# A nanobody against a DUF559 domain-containing protein

The surface this nanobody covers combines an exposed strand with a neighbouring helix, offering backbone hydrogen bonds, hydrophobic side chains and scattered charges. It belongs to a DUF559 domain-containing protein from Asticcacaulis. All structures and outcomes here are computed predictions, plausible but untested by experiment.

Target sequence: MRPQIKLPLARKLRREMTPPEVMIWSRLKGAPNSELRFRRQHPVGPYVLDFYCAKARLAIEIDGQIHGLAVVAHKDEQRDTWLRSQGIDVIRINAADVMADADAVAGIIWDSASARLQR

Starting nanobody: QVQLQESGGGLVQAGGSLRLSCTYSGQTYNIQILGWFRQAPGKERETVATILVAGGRTQYADAVKGRFTISRDNAKDTVYLEMNSLKPEDTAVYYCASGRTISFGGDYDNWGQGTQVTVSS

Structure prediction before any mutation:
Amino acid sequence: MRPQIKLPLARKLRREMTPPEVMIWSRLKGAPNSELRFRRQHPVGPYVLDFYCAKARLAIEIDGQIHGLAVVAHKDEQRDTWLRSQGIDVIRINAADVMADADAVAGIIWDSASARLQR
Amino acid sequence: QVQLQESGGGLVQAGGSLRLSCTYSGQTYNIQILGWFRQAPGKERETVATILVAGGRTQYADAVKGRFTISRDNAKDTVYLEMNSLKPEDTAVYYCASGRTISFGGDYDNWGQGTQVTVSS
């Protein structure tokens, strides 16, 4: 209707999380122990990490099927390289897998974080 | 970037066993997950098994659970698929693949050329 011209353009999700990010966060905030706690929207250097476990130095990124542009792939490589130089590992997880089974994905994240704690 | 090469395919009788190997090289520090896939003539490629580099967690397609085992040897940069109790339905070209994004299905970043497995009755 007439108000929709104002509403759609002015309405922006306050958190900017996508549905798969919301789903996985609901599992991550219930960490099985204190060493596996994740934070969301964690700033580090020029970047903001979607989910970050400080004890494991592990960032989790939920990737949609964003494809096609070499510029996008190059920026992902630059970000990952910089984070790795800071001792932070990045794991990307397919958004479709989260939508299909968020609990299984949370298990993968827990296993990955746990493995990094035992080095 | 990452090069993968499969070996170990061949002809085997039903009920038999076969072990596939896949060596990977290149920019391997980016690998988060390795997988075996297969494609039979006229069918879509399907996931067989995957293994995470960190922690070694494995996942299997229902059709192969209990019969196939995926494993990895870090020292040799090699991933294996041990196939037991083979059935004619397992006949396919088997592909090794590596990914930077953890996914059970979907497109992995790098693929081998494939190795034929034929199971005769």
């Amino acid at each position: 209707m007439r108000p929709q011209i104002k509403l759609p353009l002015a309405r922006k999700l306050r958190r900017e999380m996508t549905p798969p990010e919301v789903m996985i966060w609901s599992r991550l905030k219930g960490a099985p122990n204190s060493e596996l706690r994740f934070r969301r929207q964690h700033p580090v250097g020029p970047y903001v990490l979607d989910f970050y476990c400080a004890k494991a130095r592990l960032a989790i990124e939920i990737d949609g099927q964003i494809h096609g542009l070499a510029v996008v792939a190059h920026k992902d490589e630059q970000r990952d390289t910089w984070l790795r130089s800071q001792g932070i590992d990045v794991i990307r997880i397919n958004a479709a897998d989260v939508m299909a089974d968020a609990d299984a994905v949370a298990g993968i994240i827990w296993d990955s974080a746990s493995a990094r704690l035992q080095r | 970037q990452v090069q993968l090469q499969e070996s170990g395919g061949g002809l085997v009788q039903a009920g038999g066993s076969l072990r596939l190997s896949c060596t990977y090289s290149g920019q391997t520090y980016n690998i988060q997950i390795l997988g075996w896939f297969r494609q039979a003539p006229g069918k879509e490629r399907e996931t067989v098994a995957t293994i995470l580099v960190a922690g070694g967690r494995t996942q299997y397609a229902d059709a192969v659970k209990g019969r196939f085992t995926i494993s990895r040897d870090n020292a040799k940069d090699t991933v294996y698929l041990e196939m037991n109790s083979l059935k004619p339905e397992d006949t396919a070209v088997y592909y090794c693949a590596s990914g930077r994004t953890i996914s059970f299905g979907g497109d992995y970043d790098n693929w081998g050329q494939g190795t034929q497995v034929t199971v005769s009755s």

Numbering is sequential along each chain, with no antibody scheme.

Initially, the binder's CDR3 loop lies along the strand, where its I102 forms backbone hydrogen bonds with target R92 and N94. In CDR2, binder L52 and R57 rest against target I108 on the helix, and R57 pairs with target D111. In CDR1, binder Y29 and N30 meet target R84. Each design mutates the running best and is compared with it.

## Design 1: N30R, V53L, A54E, G99I

Mutating N to R at position 30, V to L at 53, A to E at 54 and G to I at 99 is predicted to impair binding greatly. Beforehand, binder N30 hydrogen-bonds to target R84, A54 grazes target A115, and the other two lack steady contacts. The mutant cannot be placed reliably, so the cause is unclear. The starting design remains the running best.

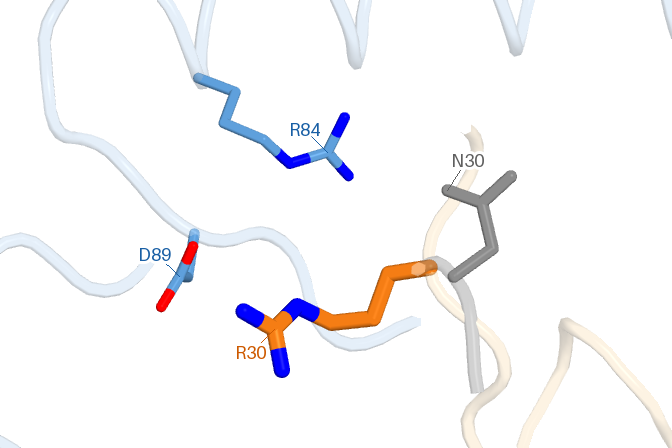
N to R at position 30, with the old side chain gray, the new one orange, and target R84 and D89 blue. The close-ups each come from a single predicted structure, whose polar contacts are dashed; the discussion ignores those that don't recur across predictions.

## Design 2: A54D

Mutating A to D at position 54 is predicted to improve binding. Where alanine only brushes target A115, aspartate hydrogen-bonds to target S112 and forms a salt bridge with R116. Its carboxylate probably anchors CDR2 to the helix. CDR3 also adjusts: binder R100 pairs with target D76, F104 settles against target D97 and I108, and I102 leaves target I91. The mutation is carried forward.

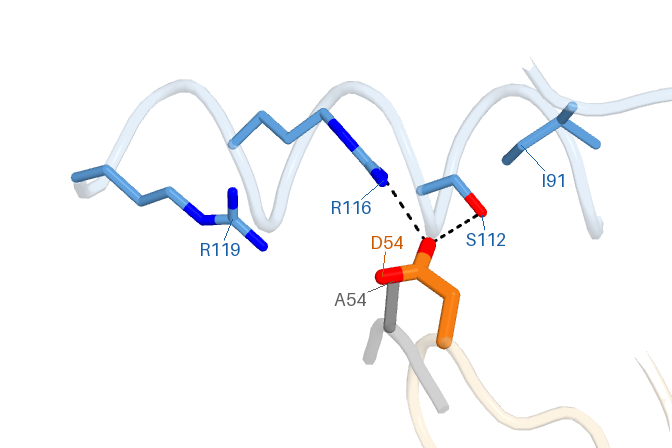
A to D at position 54, with target S112 and R116.

## Design 3: D54T

With D to T at position 54, the design underperforms in silico. Threonine loses the bonds to target S112 and R116 and merely skims A115, suggesting that a neutral hydroxyl cannot replace the carboxylate. Aspartate stays.

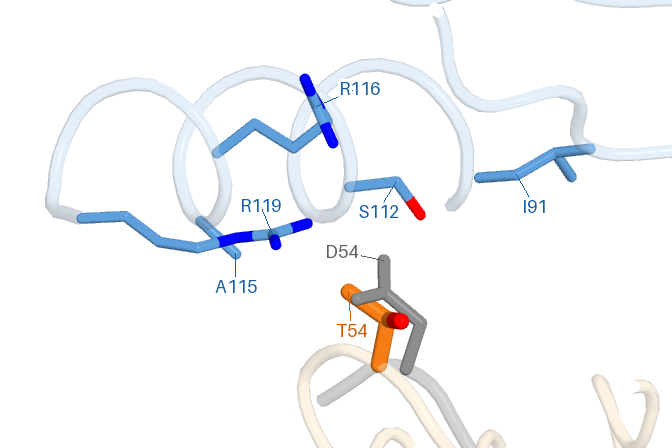
D to T at position 54, with target S112, A115 and R116.

## Design 4: R100M, F104V

For R to M at position 100 and F to V at 104, the predicted effect is strongly negative. Uncharged methionine gives up arginine's packing on target A73 and salt bridge with D76. Valine keeps the backbone hydrogen bond to target D97 but loses the ring's contacts with D97 and I108. Binder D54 also loses its bond to target S112. Either mutation could be responsible, and neither is kept.

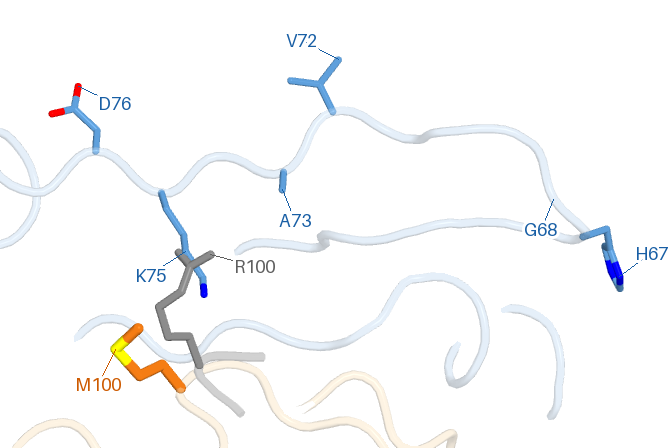
R to M at position 100, with target A73 and D76.

## Design 5: L52F

Mutating L to F at position 52 leaves predicted binding essentially unchanged. Both hydrophobic side chains lie against target I108. Binder I102 gains packing on target I91 and I108, perhaps offsetting polar contacts lost by binder Q32 and R100. Leucine stays.

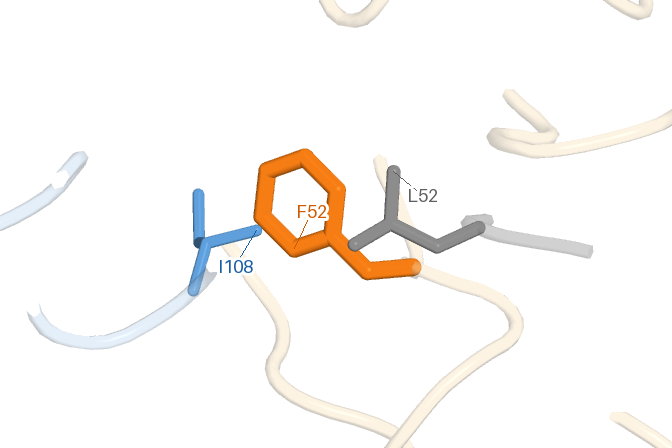
L to F at position 52, with target I108.

## Design 6: N30L, Q32N, S103R, G105S

The design with N to L at position 30, Q to N at 32, S to R at 103 and G to S at 105 outperforms the running best in silico. The longer R103 rests on target N94, which serine only grazes. The shorter N32 loses glutamine's hydrogen bonds to the target backbone at V90 and R92, while positions 30 and 105 make little contact before or after.

The binder also shifts, restoring I102 against target I91 and separating R100 from target D76. Closer packing along the strand may outweigh the lost bonds, but no single mutation can be credited. All four are carried forward.

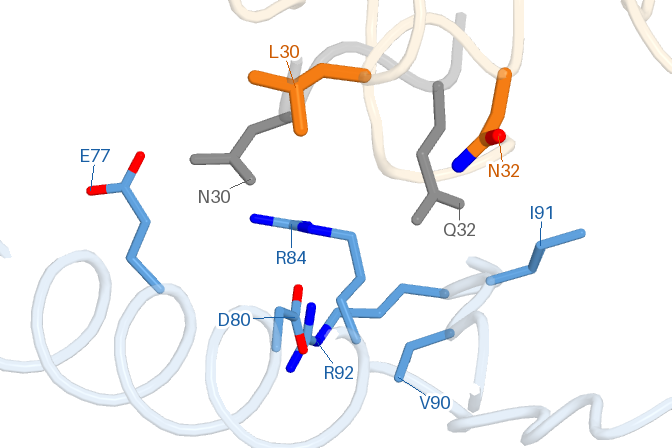
Q to N at position 32 and N to L at 30, with target R84, V90 and R92.

## Design 7: D54P

Mutating D to P at position 54 is predicted to impair binding severely. Proline still touches target S112 but loses the hydrogen bond to it and the salt bridge with R116. Its rigid ring may also strain CDR2. Aspartate is retained.

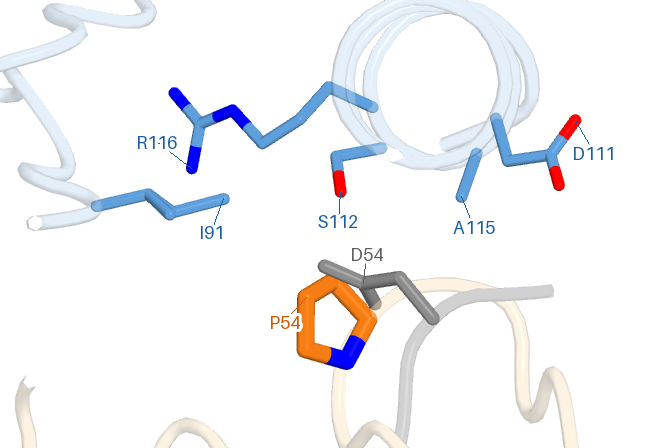
D to P at position 54, with target S112 and R116.

## Design 8: Y29G, L52W, D54E, R103W

With Y to G at position 29, L to W at 52, D to E at 54 and R to W at 103, the design underperforms badly in silico. Glycine removes the contact with target R84. Binder W52 reaches beyond target I108 to I91 and hydrogen-bonds to S112, while E54 loses that bond but still pairs with target R116. W103, like arginine, rests on target N94.

The binder moves, and its T101 loses target I93 and N94, so the added bulk may disturb the fit along the strand. The whole set is dropped.

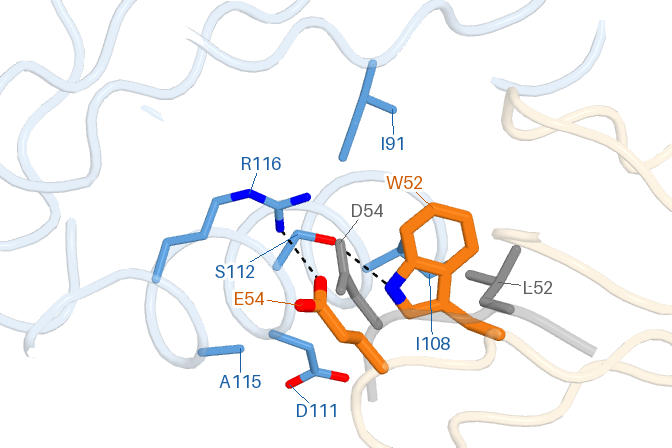
D to E at position 54 and L to W at 52, with target I91, I108, S112 and R116.

## Design 9: D54E

For D to E at position 54 alone, the predicted effect is negative. Glutamate preserves the bonds to target S112 and R116, yet binder Y29 loses target R84 and I102 loses target I91. Accommodating the longer side chain may nudge the other loops, suggesting that reach matters alongside charge. Aspartate stays.

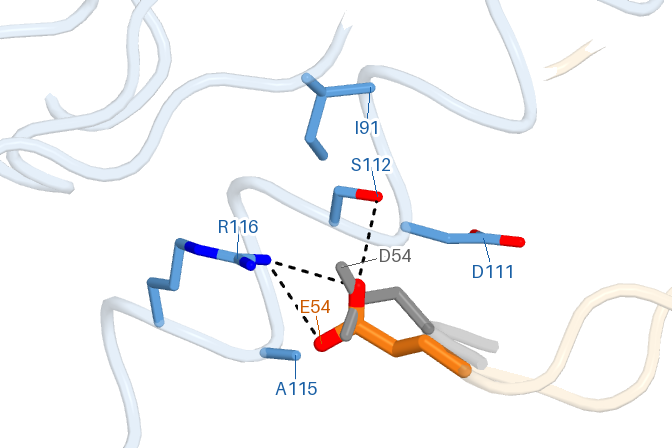
D to E at position 54, with target I91, S112 and R116.

## Design 10: L30Q, D54S, T101L, I102S

Mutating L to Q at position 30, D to S at 54, T to L at 101 and I to S at 102 is predicted to impair binding greatly. No dependable pose emerges. In the running best, binder L30 is peripheral, but T101 lies along target R92, I93 and N94, and I102 nestles among target I91, I93 and I108. The serines remove that hydrophobic isoleucine and the charge facing target R116, both plausible costs. Nothing is kept.

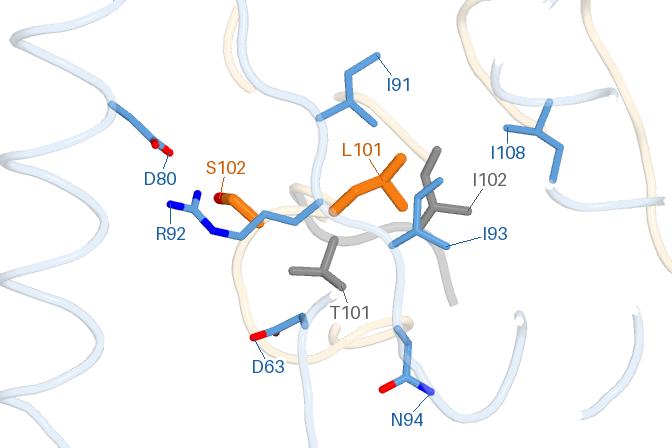
I to S at position 102 and T to L at 101, overlaid on the running best's pose, with target I91 to N94 and I108.

## Design 11: L30S, D54F, T101S, I102V

The predicted effect of L to S at position 30, D to F at 54, T to S at 101 and I to V at 102 is strongly negative. The new contacts are uncertain, but phenylalanine cannot form a salt bridge with target R116, and both CDR3 mutations trim side chains that lie against the strand. These losses may add up, and the running best stands.

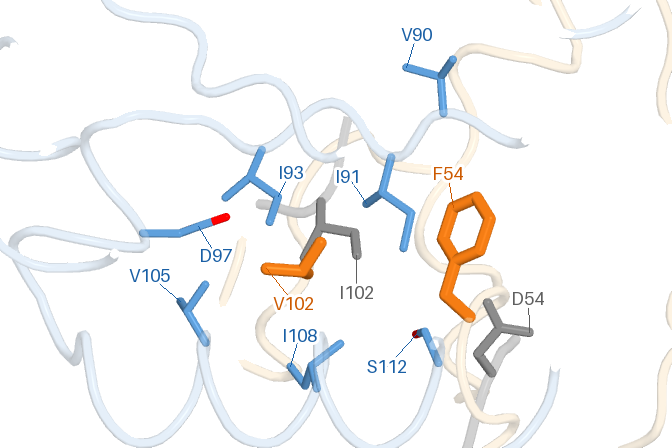
I to V at position 102 and D to F at 54, with target I91, I93, I108 and S112.

## Design 12: I102V, R103W

With I to V at position 102 and R to W at 103, the design underperforms sharply in silico. It has no reliable placement. Valine may underfill the space among target I91, I93 and I108, or rigid tryptophan may fit against N94 less well than flexible arginine. Neither is tested alone, and neither is kept.

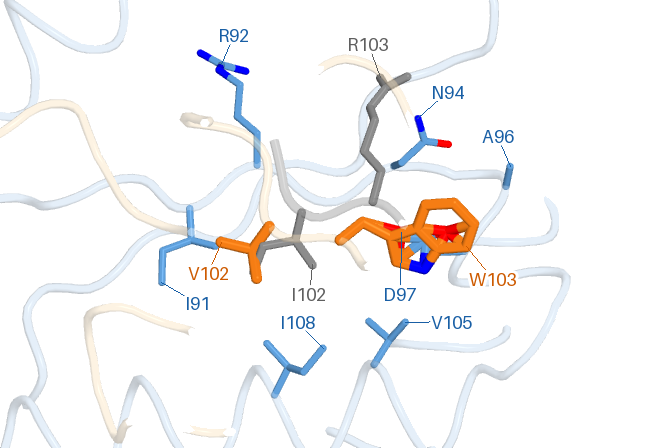
I to V at position 102 and R to W at 103, with target I91, N94 and I108.

## Design 13: G55A, R100Y, T101L, F104E

Mutating G to A at position 55, R to Y at 100, T to L at 101 and F to E at 104 is predicted to impair binding severely. Beforehand, binder G55 skims target D111, R100 pairs with target E77, and the F104 backbone bonds to target D97. The new pose is unresolved, though glutamate might repel D97 and leucine might crowd the strand. All are discarded.

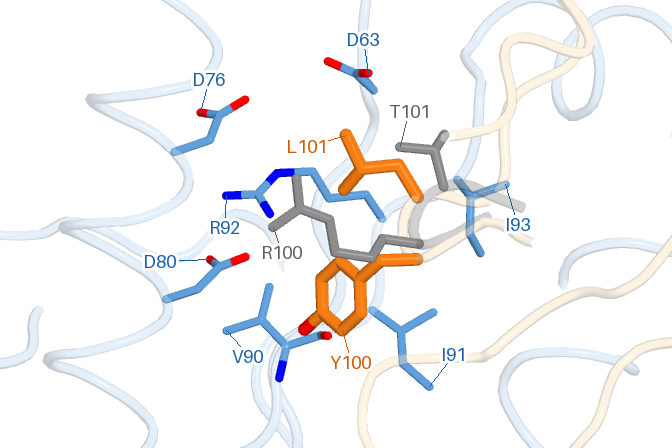
T to L at position 101 and R to Y at 100, overlaid on the running best's pose, with target D76, D80, R92 and I93.

## Design 14: L30F, L52P, T101I, F104L

For L to F at position 30, L to P at 52, T to I at 101 and F to L at 104, the predicted effect is strongly negative. Without a trustworthy pose, explanations are tentative. Proline may distort CDR2 where leucine meets target I108, and isoleucine may be too large for threonine's place along target R92 to N94. The running best is unchanged.

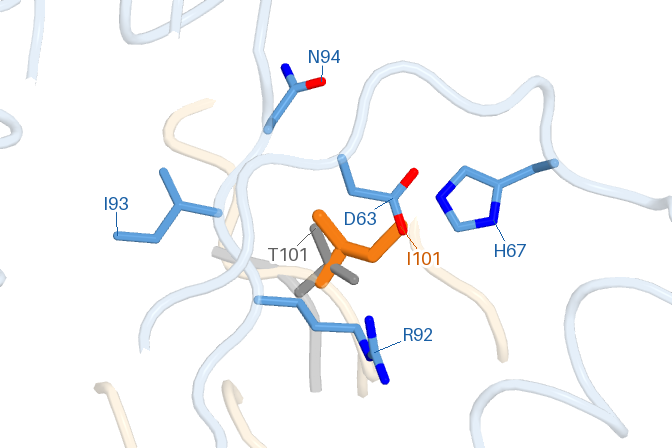
T to I at position 101, with target R92, I93 and N94.

## Design 15: L52I, R100Q

Mutating L to I at position 52 and R to Q at 100 is predicted to improve binding. Isoleucine maintains the contact with target I108. Glutamine gives up the salt bridge with target E77 and only brushes R92, while binder Y29 loses target R84.

These contacts do not explain the gain. Arginine sits near the like-charged target R92 in the starting design, so reduced repulsion is possible, as is a better fit from isoleucine. Both mutations are carried forward.

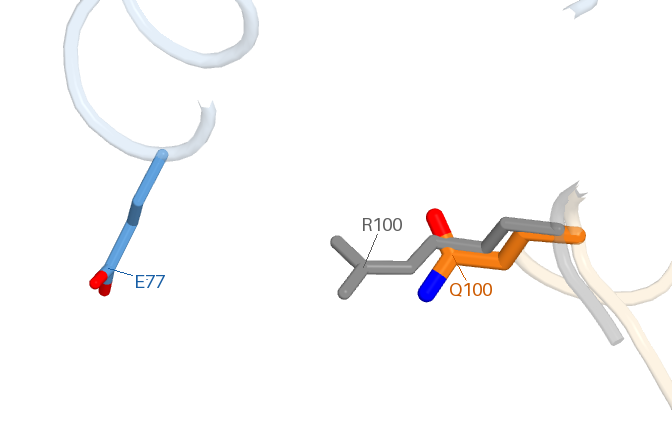
R to Q at position 100, with target E77.

## Design 16: N32W, D54H, T101E, F104H

With N to W at position 32, D to H at 54, T to E at 101 and F to H at 104, the design underperforms heavily in silico. It cannot be positioned with confidence. The mutations add bulk near target V90 and I91, remove the acid facing R116, put a charge against the strand and alter the ring beside D97. Any could contribute, and none is kept.

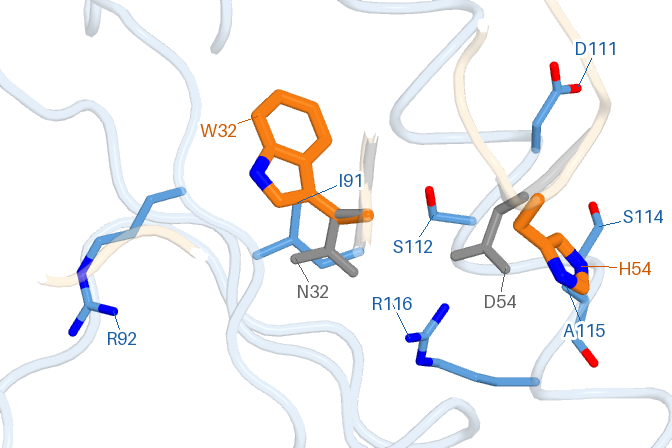
D to H at position 54 and N to W at 32, overlaid on the running best's pose, with target I91, R92, S112 and R116.

## The overall best design

Design 15 is the overall best, with a confidently modelled interface, and it far outperforms the start in silico. Its new residues are L30, N32, I52, D54, Q100, R103 and S105.

Final sequence: QVQLQESGGGLVQAGGSLRLSCTYSGQTYLINILGWFRQAPGKERETVATIIVDGGRTQYADAVKGRFTISRDNAKDTVYLEMNSLKPEDTAVYYCASGQTIRFSGDYDNWGQGTQVTVSS

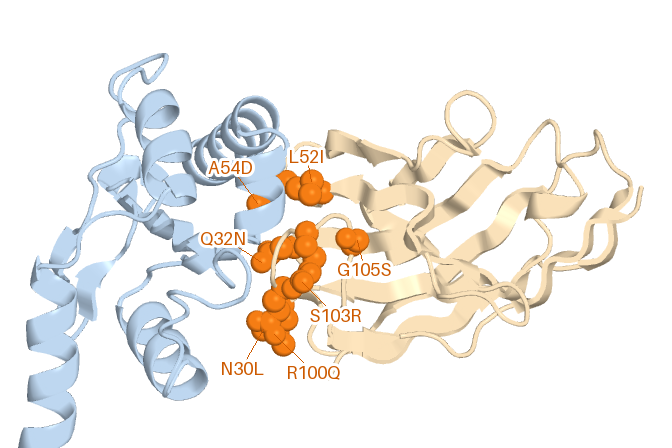
The final complex, with the target pale blue, the binder pale orange and side chains that differ from the start as orange spheres.

## What this target wants from a binder

Along the strand, the predictions favor a CDR3 that pairs its backbone with target R92 and N94. Binder I102 supplies those bonds and a branched hydrophobic side chain against target I91, I93 and I108. Beside it, compact T101 follows the strand, R103 leans on target N94, and the F104 backbone bonds to target D97.

On the helix, they favor a short acid at binder position 54 to engage target S112 and R116. This is the best-isolated preference, since aspartate outperforms alanine, threonine, proline and glutamate in silico. A hydrophobic residue at binder position 52 covers target I108, and binder R57, never varied, pairs with target D111. Polar contacts from binder positions 30, 32 and 100 appear dispensable.

The predictions argue against replacing binder D54. They also disfavor changing T101, I102 or F104, or placing tryptophan at 103, although that evidence comes only from combined mutations.